# Tuning a minibinder against a VRR-NUC domain protein

The target was a VRR-NUC domain-containing protein from Clostridia.

Target sequence: MPKKHFEPENKIEKWLNEQVRKLGGKSYKFISPGNPGVPDRIYLFPGGKVYFVELKRIIGKLSNVQVWQREQFRQMGVDVKVIYGMDQAKEFVKELKHEVCTTQLPSICNQ

Starting minibinder: QKYPFKYINIDAGEDKYGNYAILLVRDKNGRNFVLEVAISPDMSYKELRKKAKRIAEEEFPGSELLRVFFAKLD

Predicted starting complex, target first:
Amino acid sequence: MPKKHFEPENKIEKWLNEQVRKLGGKSYKFISPGNPGVPDRIYLFPGGKVYFVELKRIIGKLSNVQVWQREQFRQMGVDVKVIYGMDQAKEFVKELKHEVCTTQLPSICNQ
Amino acid sequence: QKYPFKYINIDAGEDKYGNYAILLVRDKNGRNFVLEVAISPDMSYKELRKKAKRIAEEEFPGSELLRVFFAKLD
């Protein structure tokens, strides 16, 4: 695909969900009726490691409510990862692979 | 926080709350941990809160349940 093609958010999401599952994680949709601006995704890995993730197209932007919610999560000690576009999603998967292979589940890396 | 999502009065069918609660728990040493709890379609919020507190105490004695997140497993 040409560099100028911007993947739709749902395509990035589907791909990322599949990568998380391949790494032994569980992929959840965050359910928060009446709480606008919460992250779209929760990814949970063995050992209790959790990632709260907001996905955006490369040209996307956090709304004011999303910025506010991210700060509320930060105050609880929970970081919300914001991923802009497919290239950043790929970088996130590289980080997950490194953490899984070196700190949490080394056996997955022998597959 | 008493109610994690400010929608406490929503009478929801099983699909509105998803099928899991994700518990954020802080142990006595200040470290955050996450627990996954399946939720029953007929479970009230009061019953879920009691179950979440029981599970958090069983897994991390002396811990604090910081938040309950609702989620749907893909």
């Amino acid at each position: 695909m040409p560099k100028k093609h911007f993947e739709p958010e749902n395509k990035i999401e589907k791909w990322l969900n599949e990568q998380v599952r391949k790494l032994g994680g569980k992929s959840y949709k965050f359910i928060s009726p009446g709480n606008p601006g919460v992250p779209d995704r929760i990814y949970l890995f063995p050992g209790g490691k959790v990632y709260f993730v907001e996905l955006k197209r490369i040209i996307g932007k956090l709304s004011n409510v999303q910025v506010w919610q991210r700060e509320q999560f930060r105050q609880m000690g929970v970081d919300v990862k914001v991923i802009y576009g497919m290239d950043q999603a790929k970088e996130f998967v590289k980080e997950l692979k490194h953490e899984v292979c070196t700190t949490q589940l080394p056996s997955i890396c022998n597959q | 926080q008493k109610y994690p999502f400010k929608y406490i009065n929503i009478d929801a069918g099983e699909d509105k709350y998803g099928n899991y609660a994700i518990l954020l728990v802080r142990d006595k040493n200040g470290r955050n941990f996450v627990l996954e709890v399946a939720i029953s379609p007929d479970m009230s919020y009061k019953e879920l809160r009691k179950k979440a507190k029981r599970i958090a105490e069983e897994e991390f004695p002396g811990s604090e349940l910081l938040r309950v997140f609702f989620a749907k497993l893909d």

All structures and binding effects were computed rather than measured, with a model scoring each interface.

## The binder's strands beside target Ile31

The first trial combined N19Y, M43I and F70I. Binder Asn19, in the first strand, and Met43, in a loop, had no steady target contacts. Phe70, in the third strand, lay against target Ile31 and shared a backbone hydrogen bond with it.

Predicted binding improved, and this design became the current lead. Ile70 kept both interactions, and Tyr19 joined it against Ile31. The pose also shifted, bringing binder Phe5, Lys6 and Tyr7 to target Val78, Gly48 and Lys26, respectively, while binder Phe69 left target Phe52. Better cover for the hydrophobic Ile31 may have helped, but no single mutation could be credited.

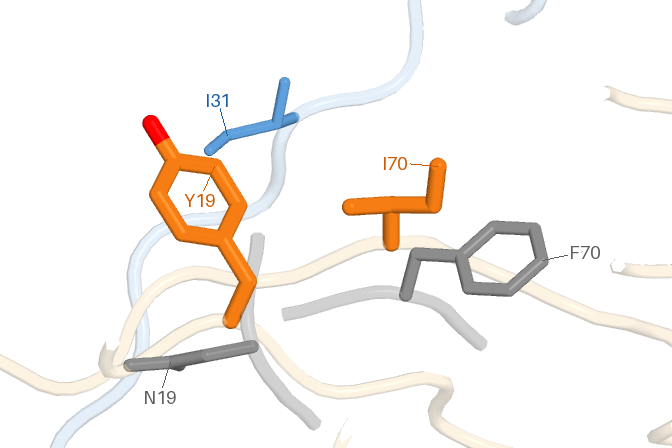
F70I and N19Y beside target Ile31, with old side chains in gray, new ones in orange and the target in blue. These views use one predicted model apiece and draw its polar contacts as dashes; the description keeps to bonds found in a majority of the models.

Next, I70A shortened the binder side chain resting on target Ile31. The variant was inferior to the current lead by the score. Ala70 still touched Ile31 and added a backbone hydrogen bond to target Ser32, but binder Lys6 lost target Gly48. A larger hydrophobic residue probably covered Ile31 better, and isoleucine also favors strands more than alanine does.

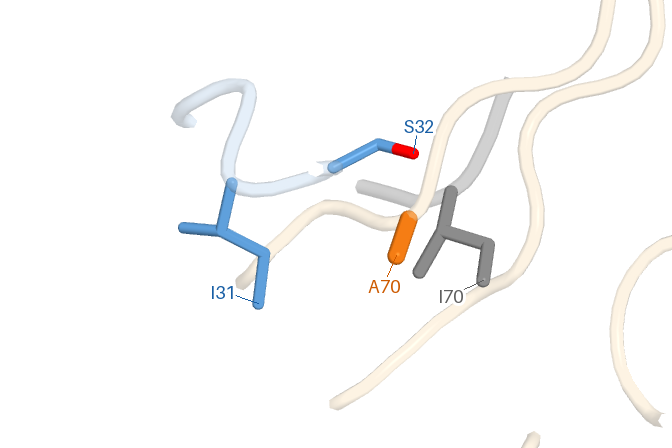
I70A with target Ile31 and Ser32.

## The hydrophobic center

L24D placed a carboxylate in the binder's first strand, where Leu24 had nestled against target Phe52 and Met76. Predicted binding was sharply reduced, and the model could not place the binder reliably. The likely cost was stripping water from a charge among nonpolar side chains that offered nothing in return.

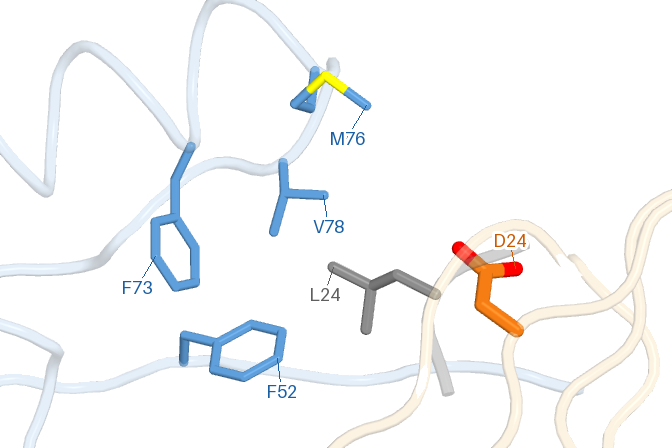
L24D near target Phe52, Phe73, Met76 and Val78.

In the binder's second strand, V34R replaced a small side chain that touched target Val50. This mutation was predicted to impair binding severely. No dependable complex emerged, suggesting that a long, charged arginine did not suit this compact, greasy site.

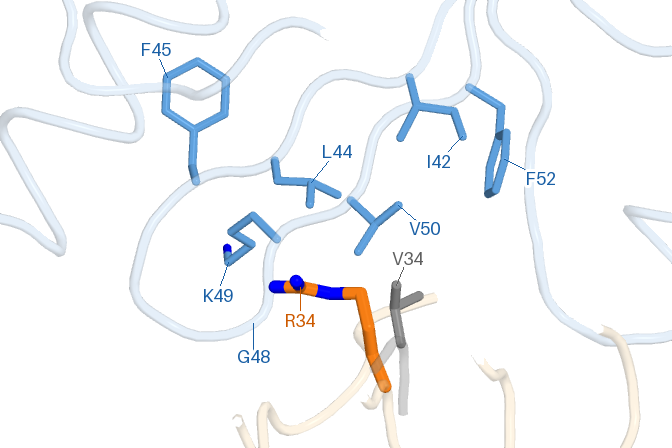
V34R among target Ile42, Leu44, Val50 and Phe52.

A71Q enlarged binder Ala71, whose methyl group met target Tyr28 from the third strand. By the score, the result was far inferior to the current lead. Its binding geometry was uncertain, but with both neighbors of Ala71 hydrogen-bonded to the target backbone in the lead, there was probably little room for glutamine.

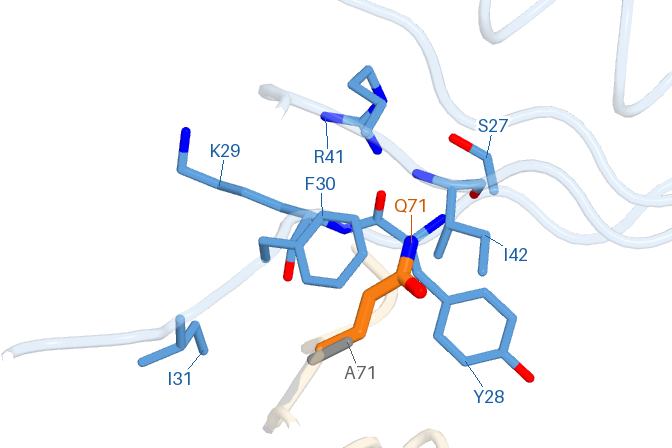
A71Q overlaid on the earlier design's pose, near target Tyr28, Phe30 and Ile42.

## Around target Tyr28 and Lys29

Y20L, K72L and L73F were tried together. Binder Tyr20 and Leu73 both leaned on target Tyr28, while Lys72 paired its backbone with target Lys29 and touched Ile31.

The combination greatly reduced predicted binding. All three positions kept their contacts, and Leu72 also pressed against Lys29. However, the binder shifted, losing the links from its Phe5, Lys6 and Tyr7 to target Val78, Gly48 and Lys26. New contacts with target Leu44, Pro33 and Phe52 apparently did not compensate. The trial could not separate the effects of the three mutations.

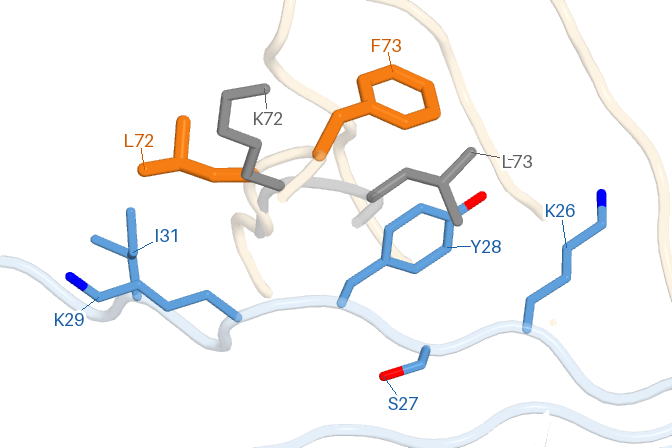
K72L and L73F along target Lys26, Tyr28, Lys29 and Ile31.

## The N-terminal loop and the hydrophobic center

Y7M removed an aromatic ring from the binder's N-terminal loop. Tyr7 had hydrogen-bonded to target Lys26, rested on Leu44 and Gly48, and paired with the Gly48 backbone. Predicted binding was reduced. Met7 retained only the Leu44 contact, although binder Ile22 gained one with target Ile42. Methionine seemed to supply tyrosine's hydrophobicity without its polar anchoring.

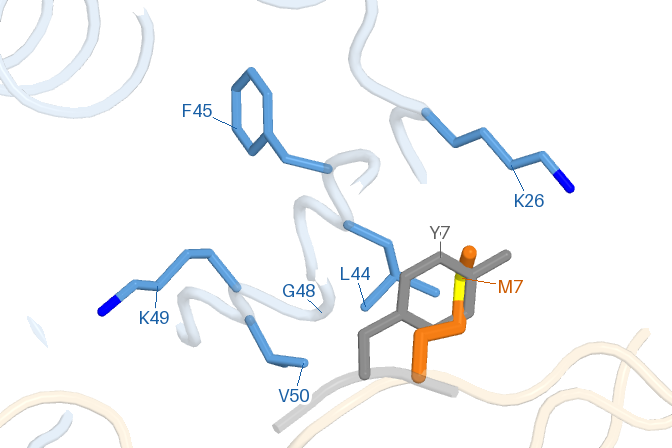
Y7M beside target Lys26, Leu44 and Gly48.

L24I exchanged the binder leucine facing target Phe52 and Met76 for its isomer. The design was far inferior by the score and yielded no trustworthy pose. Isoleucine is similarly hydrophobic but branches closer to the backbone. Taken with L24D, this suggested that the site needed leucine's shape as well as its nonpolar character.

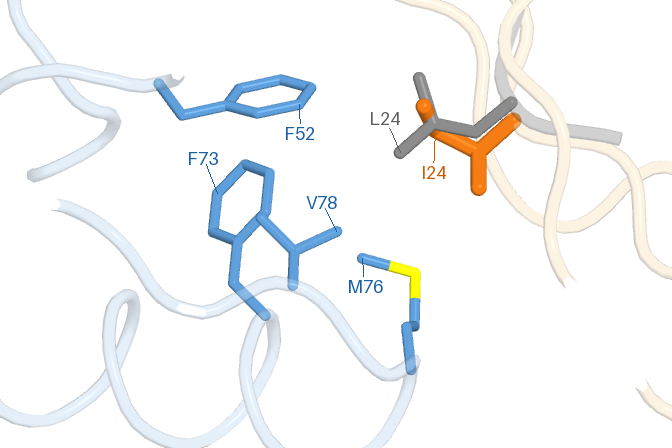
L24I superimposed on the earlier design's pose, with target Phe52, Phe73, Met76 and Val78.

Back in the loop, K6P altered the binder lysine lying against target Gly48. It was predicted to impair binding. Pro6 kept that contact, and binder Asn32 gained a hydrogen bond to the target Met76 backbone. However, binder Phe5 left target Val78, and Tyr7 lost its backbone bond to Gly48. Proline's rigid ring may have kept the loop from seating its neighbors.

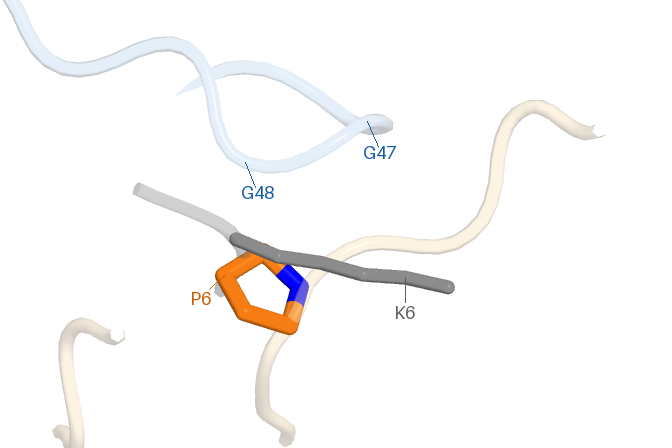
K6P near target Gly47 and Gly48, with the old binder laid onto the new pose.

V34L added one carbon to the binder side chain touching target Val50. Predicted binding was reduced relative to the current lead. Leu34 still met Val50 and binder Ile22 reached target Ile42, but binder Lys6 lost target Gly48, and binder Arg67 lost a hydrogen bond to target Asn35. Extra bulk here seemed unfavorable, though less so than arginine's bulk and charge together.

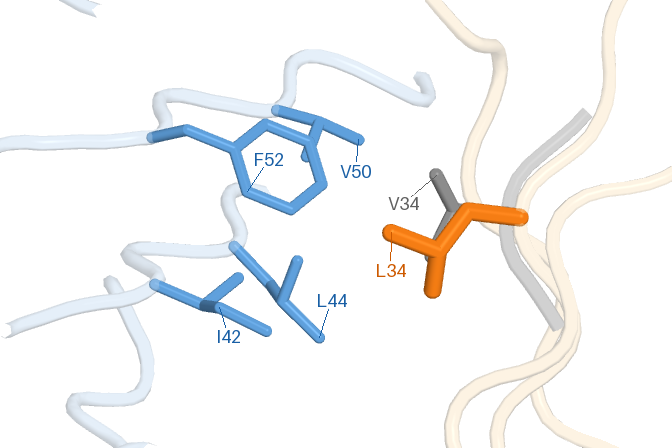
V34L with target Ile42, Leu44, Val50 and Phe52.

Y7Q put a flexible amide in place of the binder tyrosine that engaged target Lys26, Leu44 and Gly48. The score rated this variant inferior. Gln7 only grazed Lys26. Elsewhere, binder Phe5 moved from target Val78 to Gly48, and binder Lys6 and Arg67 lost contacts while Ile22 and Asn32 gained them. Since neither methionine nor glutamine matched it, tyrosine probably mattered for combining a flat ring with a hydrogen-bonding group.

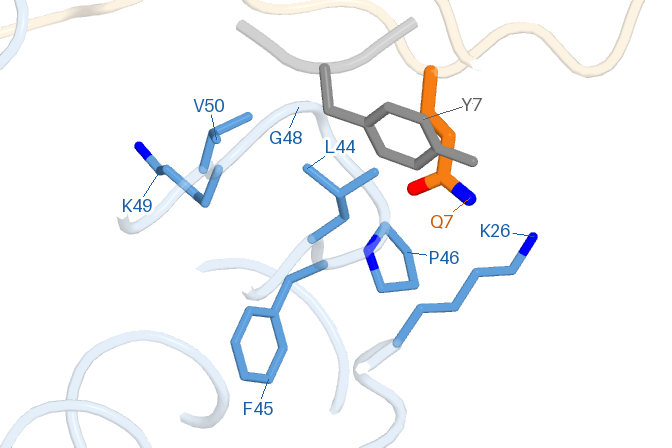
Y7Q near target Lys26, Leu44 and Gly48.

## The third strand and its aromatic partners

The next trial joined Y7W in the loop with F69I and A71M in the third strand. Binder Tyr7 had contacted target Lys26, Leu44 and Gly48; Phe69 had sat among target Phe30, Val38 and Phe73; and Ala71 had faced target Tyr28. Together they were predicted to impair binding greatly, and no reliable arrangement was found. Crowding at position 71 would fit the A71Q result, but either other mutation could have contributed.

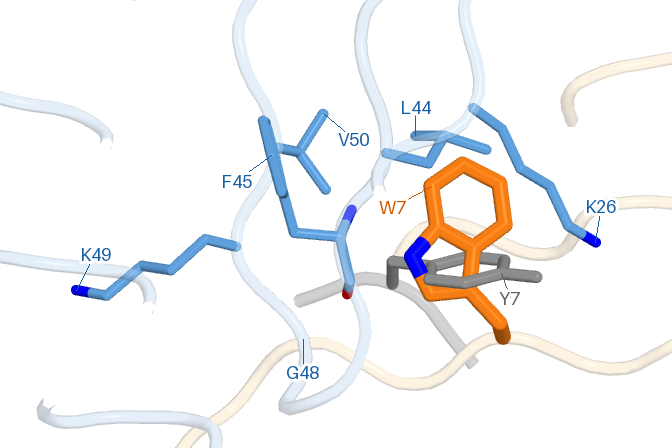
Y7W placed on the earlier design's pose, beside target Lys26, Leu44 and Gly48.

R67P replaced the binder arginine that hydrogen-bonded to target Asn35 and lay along Met76. Predicted binding was strongly reduced, with no convincing docked structure. Besides removing those side-chain interactions, proline lacks a backbone NH and may have distorted the strand that paired with the target.

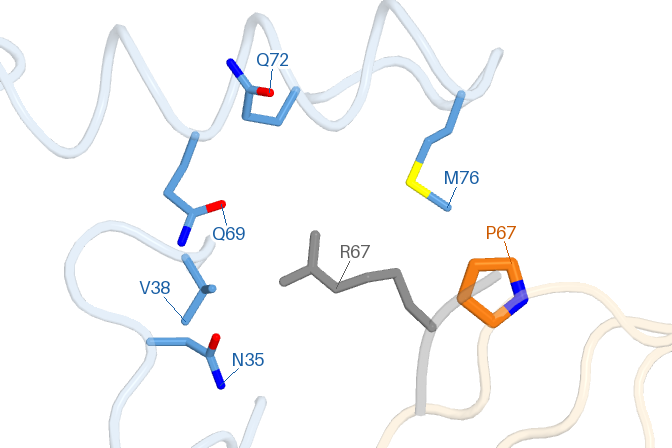
R67P with target Asn35, Val38, Gln72 and Met76.

A71R introduced a long, positive side chain where the binder's alanine touched target Tyr28. This design was far inferior by the score, and the model could not settle on a pose. Every larger residue tried here, alone or in combination, had fared badly, pointing to a lack of space.

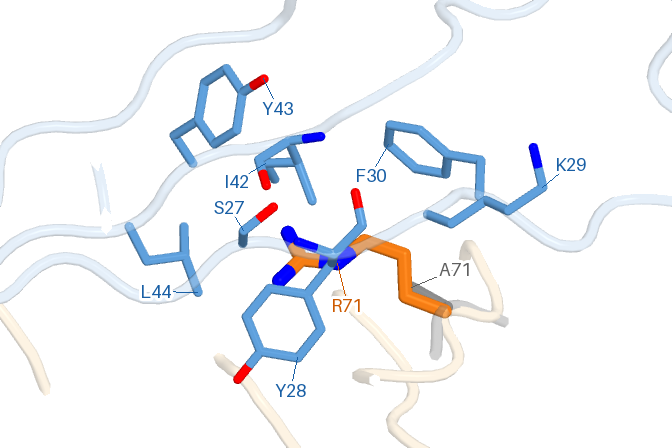
A71R mapped onto the earlier design's pose, near target Tyr28, Phe30 and Ile42.

## The helix and the salt bridge to target Lys26

E58K reversed a charge in the binder's helix, where Glu58 had no lasting contact with the target. Predicted binding improved, and the variant became the current lead, carrying the first trial's mutations with it. Lys58 made no steady target contact either, so the contacts did not explain the gain.

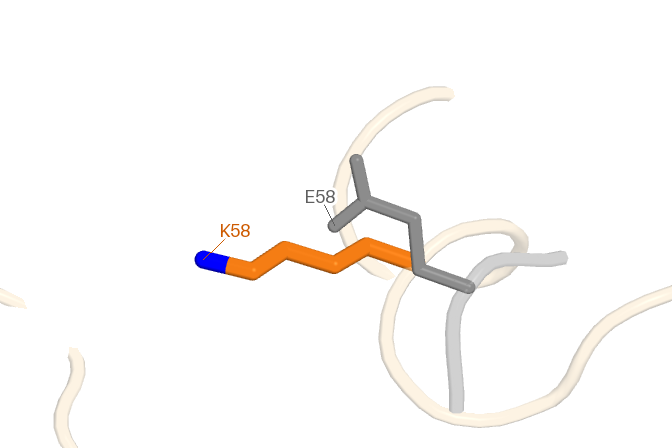
E58K, with no target residue close enough to be drawn.

E36D shortened an acidic side chain in the binder's second strand. Glu36 had formed a salt bridge with target Lys26 and a hydrogen bond with Tyr28. The result was superior to the current lead by the score, and the mutation was kept. Asp36 preserved both interactions and also fitted against target Tyr28 and Leu44, while binder Val34 reached Leu44 and binder Leu73 reached Lys26. The shorter side chain plausibly let the surfaces draw closer without giving up the charge pair.

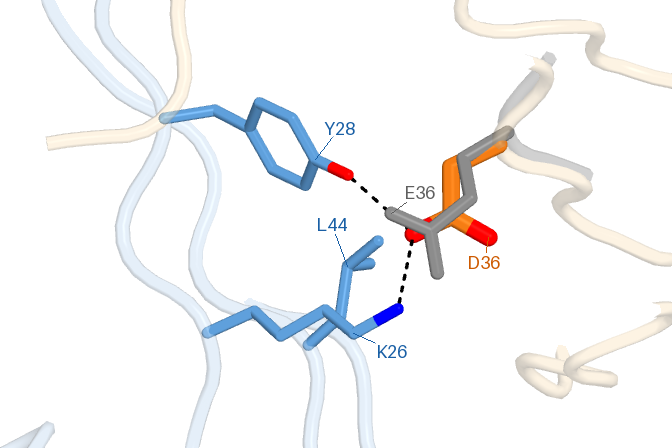
E36D with target Lys26, Tyr28 and Leu44.

## What this target wants from a binder

The best design carried N19Y, E36D, M43I, E58K and F70I. It was far superior to the start by the score, and its interface was predicted with confidence.

Final sequence: QKYPFKYINIDAGEDKYGYYAILLVRDKNGRNFVLDVAISPDISYKELRKKAKRIAEKEFPGSELLRVFIAKLD

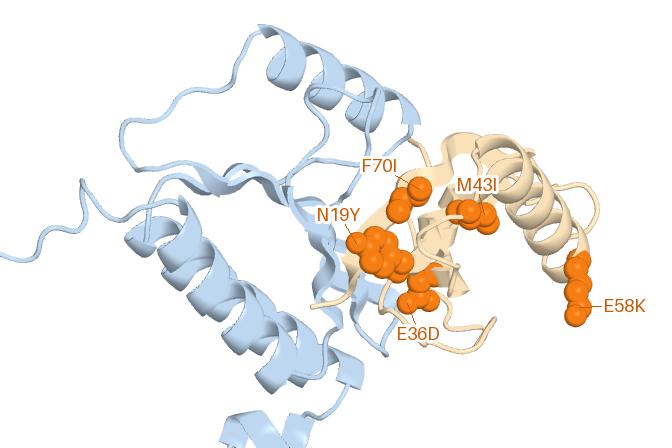
The final complex, with the target in pale blue, the binder in pale orange and side chains that differ from the start as orange spheres.

The predictions favored a binder whose third strand and tail paired with the backbone of target Ser27, Lys29 and Ile31. Binder Tyr19 and Ile70 covered Ile31, and a tiny Ala71 fitted against target Tyr28 and Phe30. Binder Phe69 met the hydrophobic patch at target Phe30, Val38 and Phe73, and binder Asp74 formed salt bridges with target Arg21 and Arg41, although neither position was tested alone.

Across the binder's sheet, the preference was for closely fitted side chains: leucine at 24 against target Phe52 and Met76, valine at 34 against target Leu44 and Val50, and a short acid at 36 for target Lys26 and Tyr28. In the binder's loop, tyrosine at 7 offered both a ring for packing and a hydrogen bond.

The predictions disfavored charge or altered shape at binder positions 24 and 34, bulk at 71, alanine at 70, proline at 6 or 67, and replacement of Tyr7. Even conservative swaps in the hydrophobic center reduced predicted binding.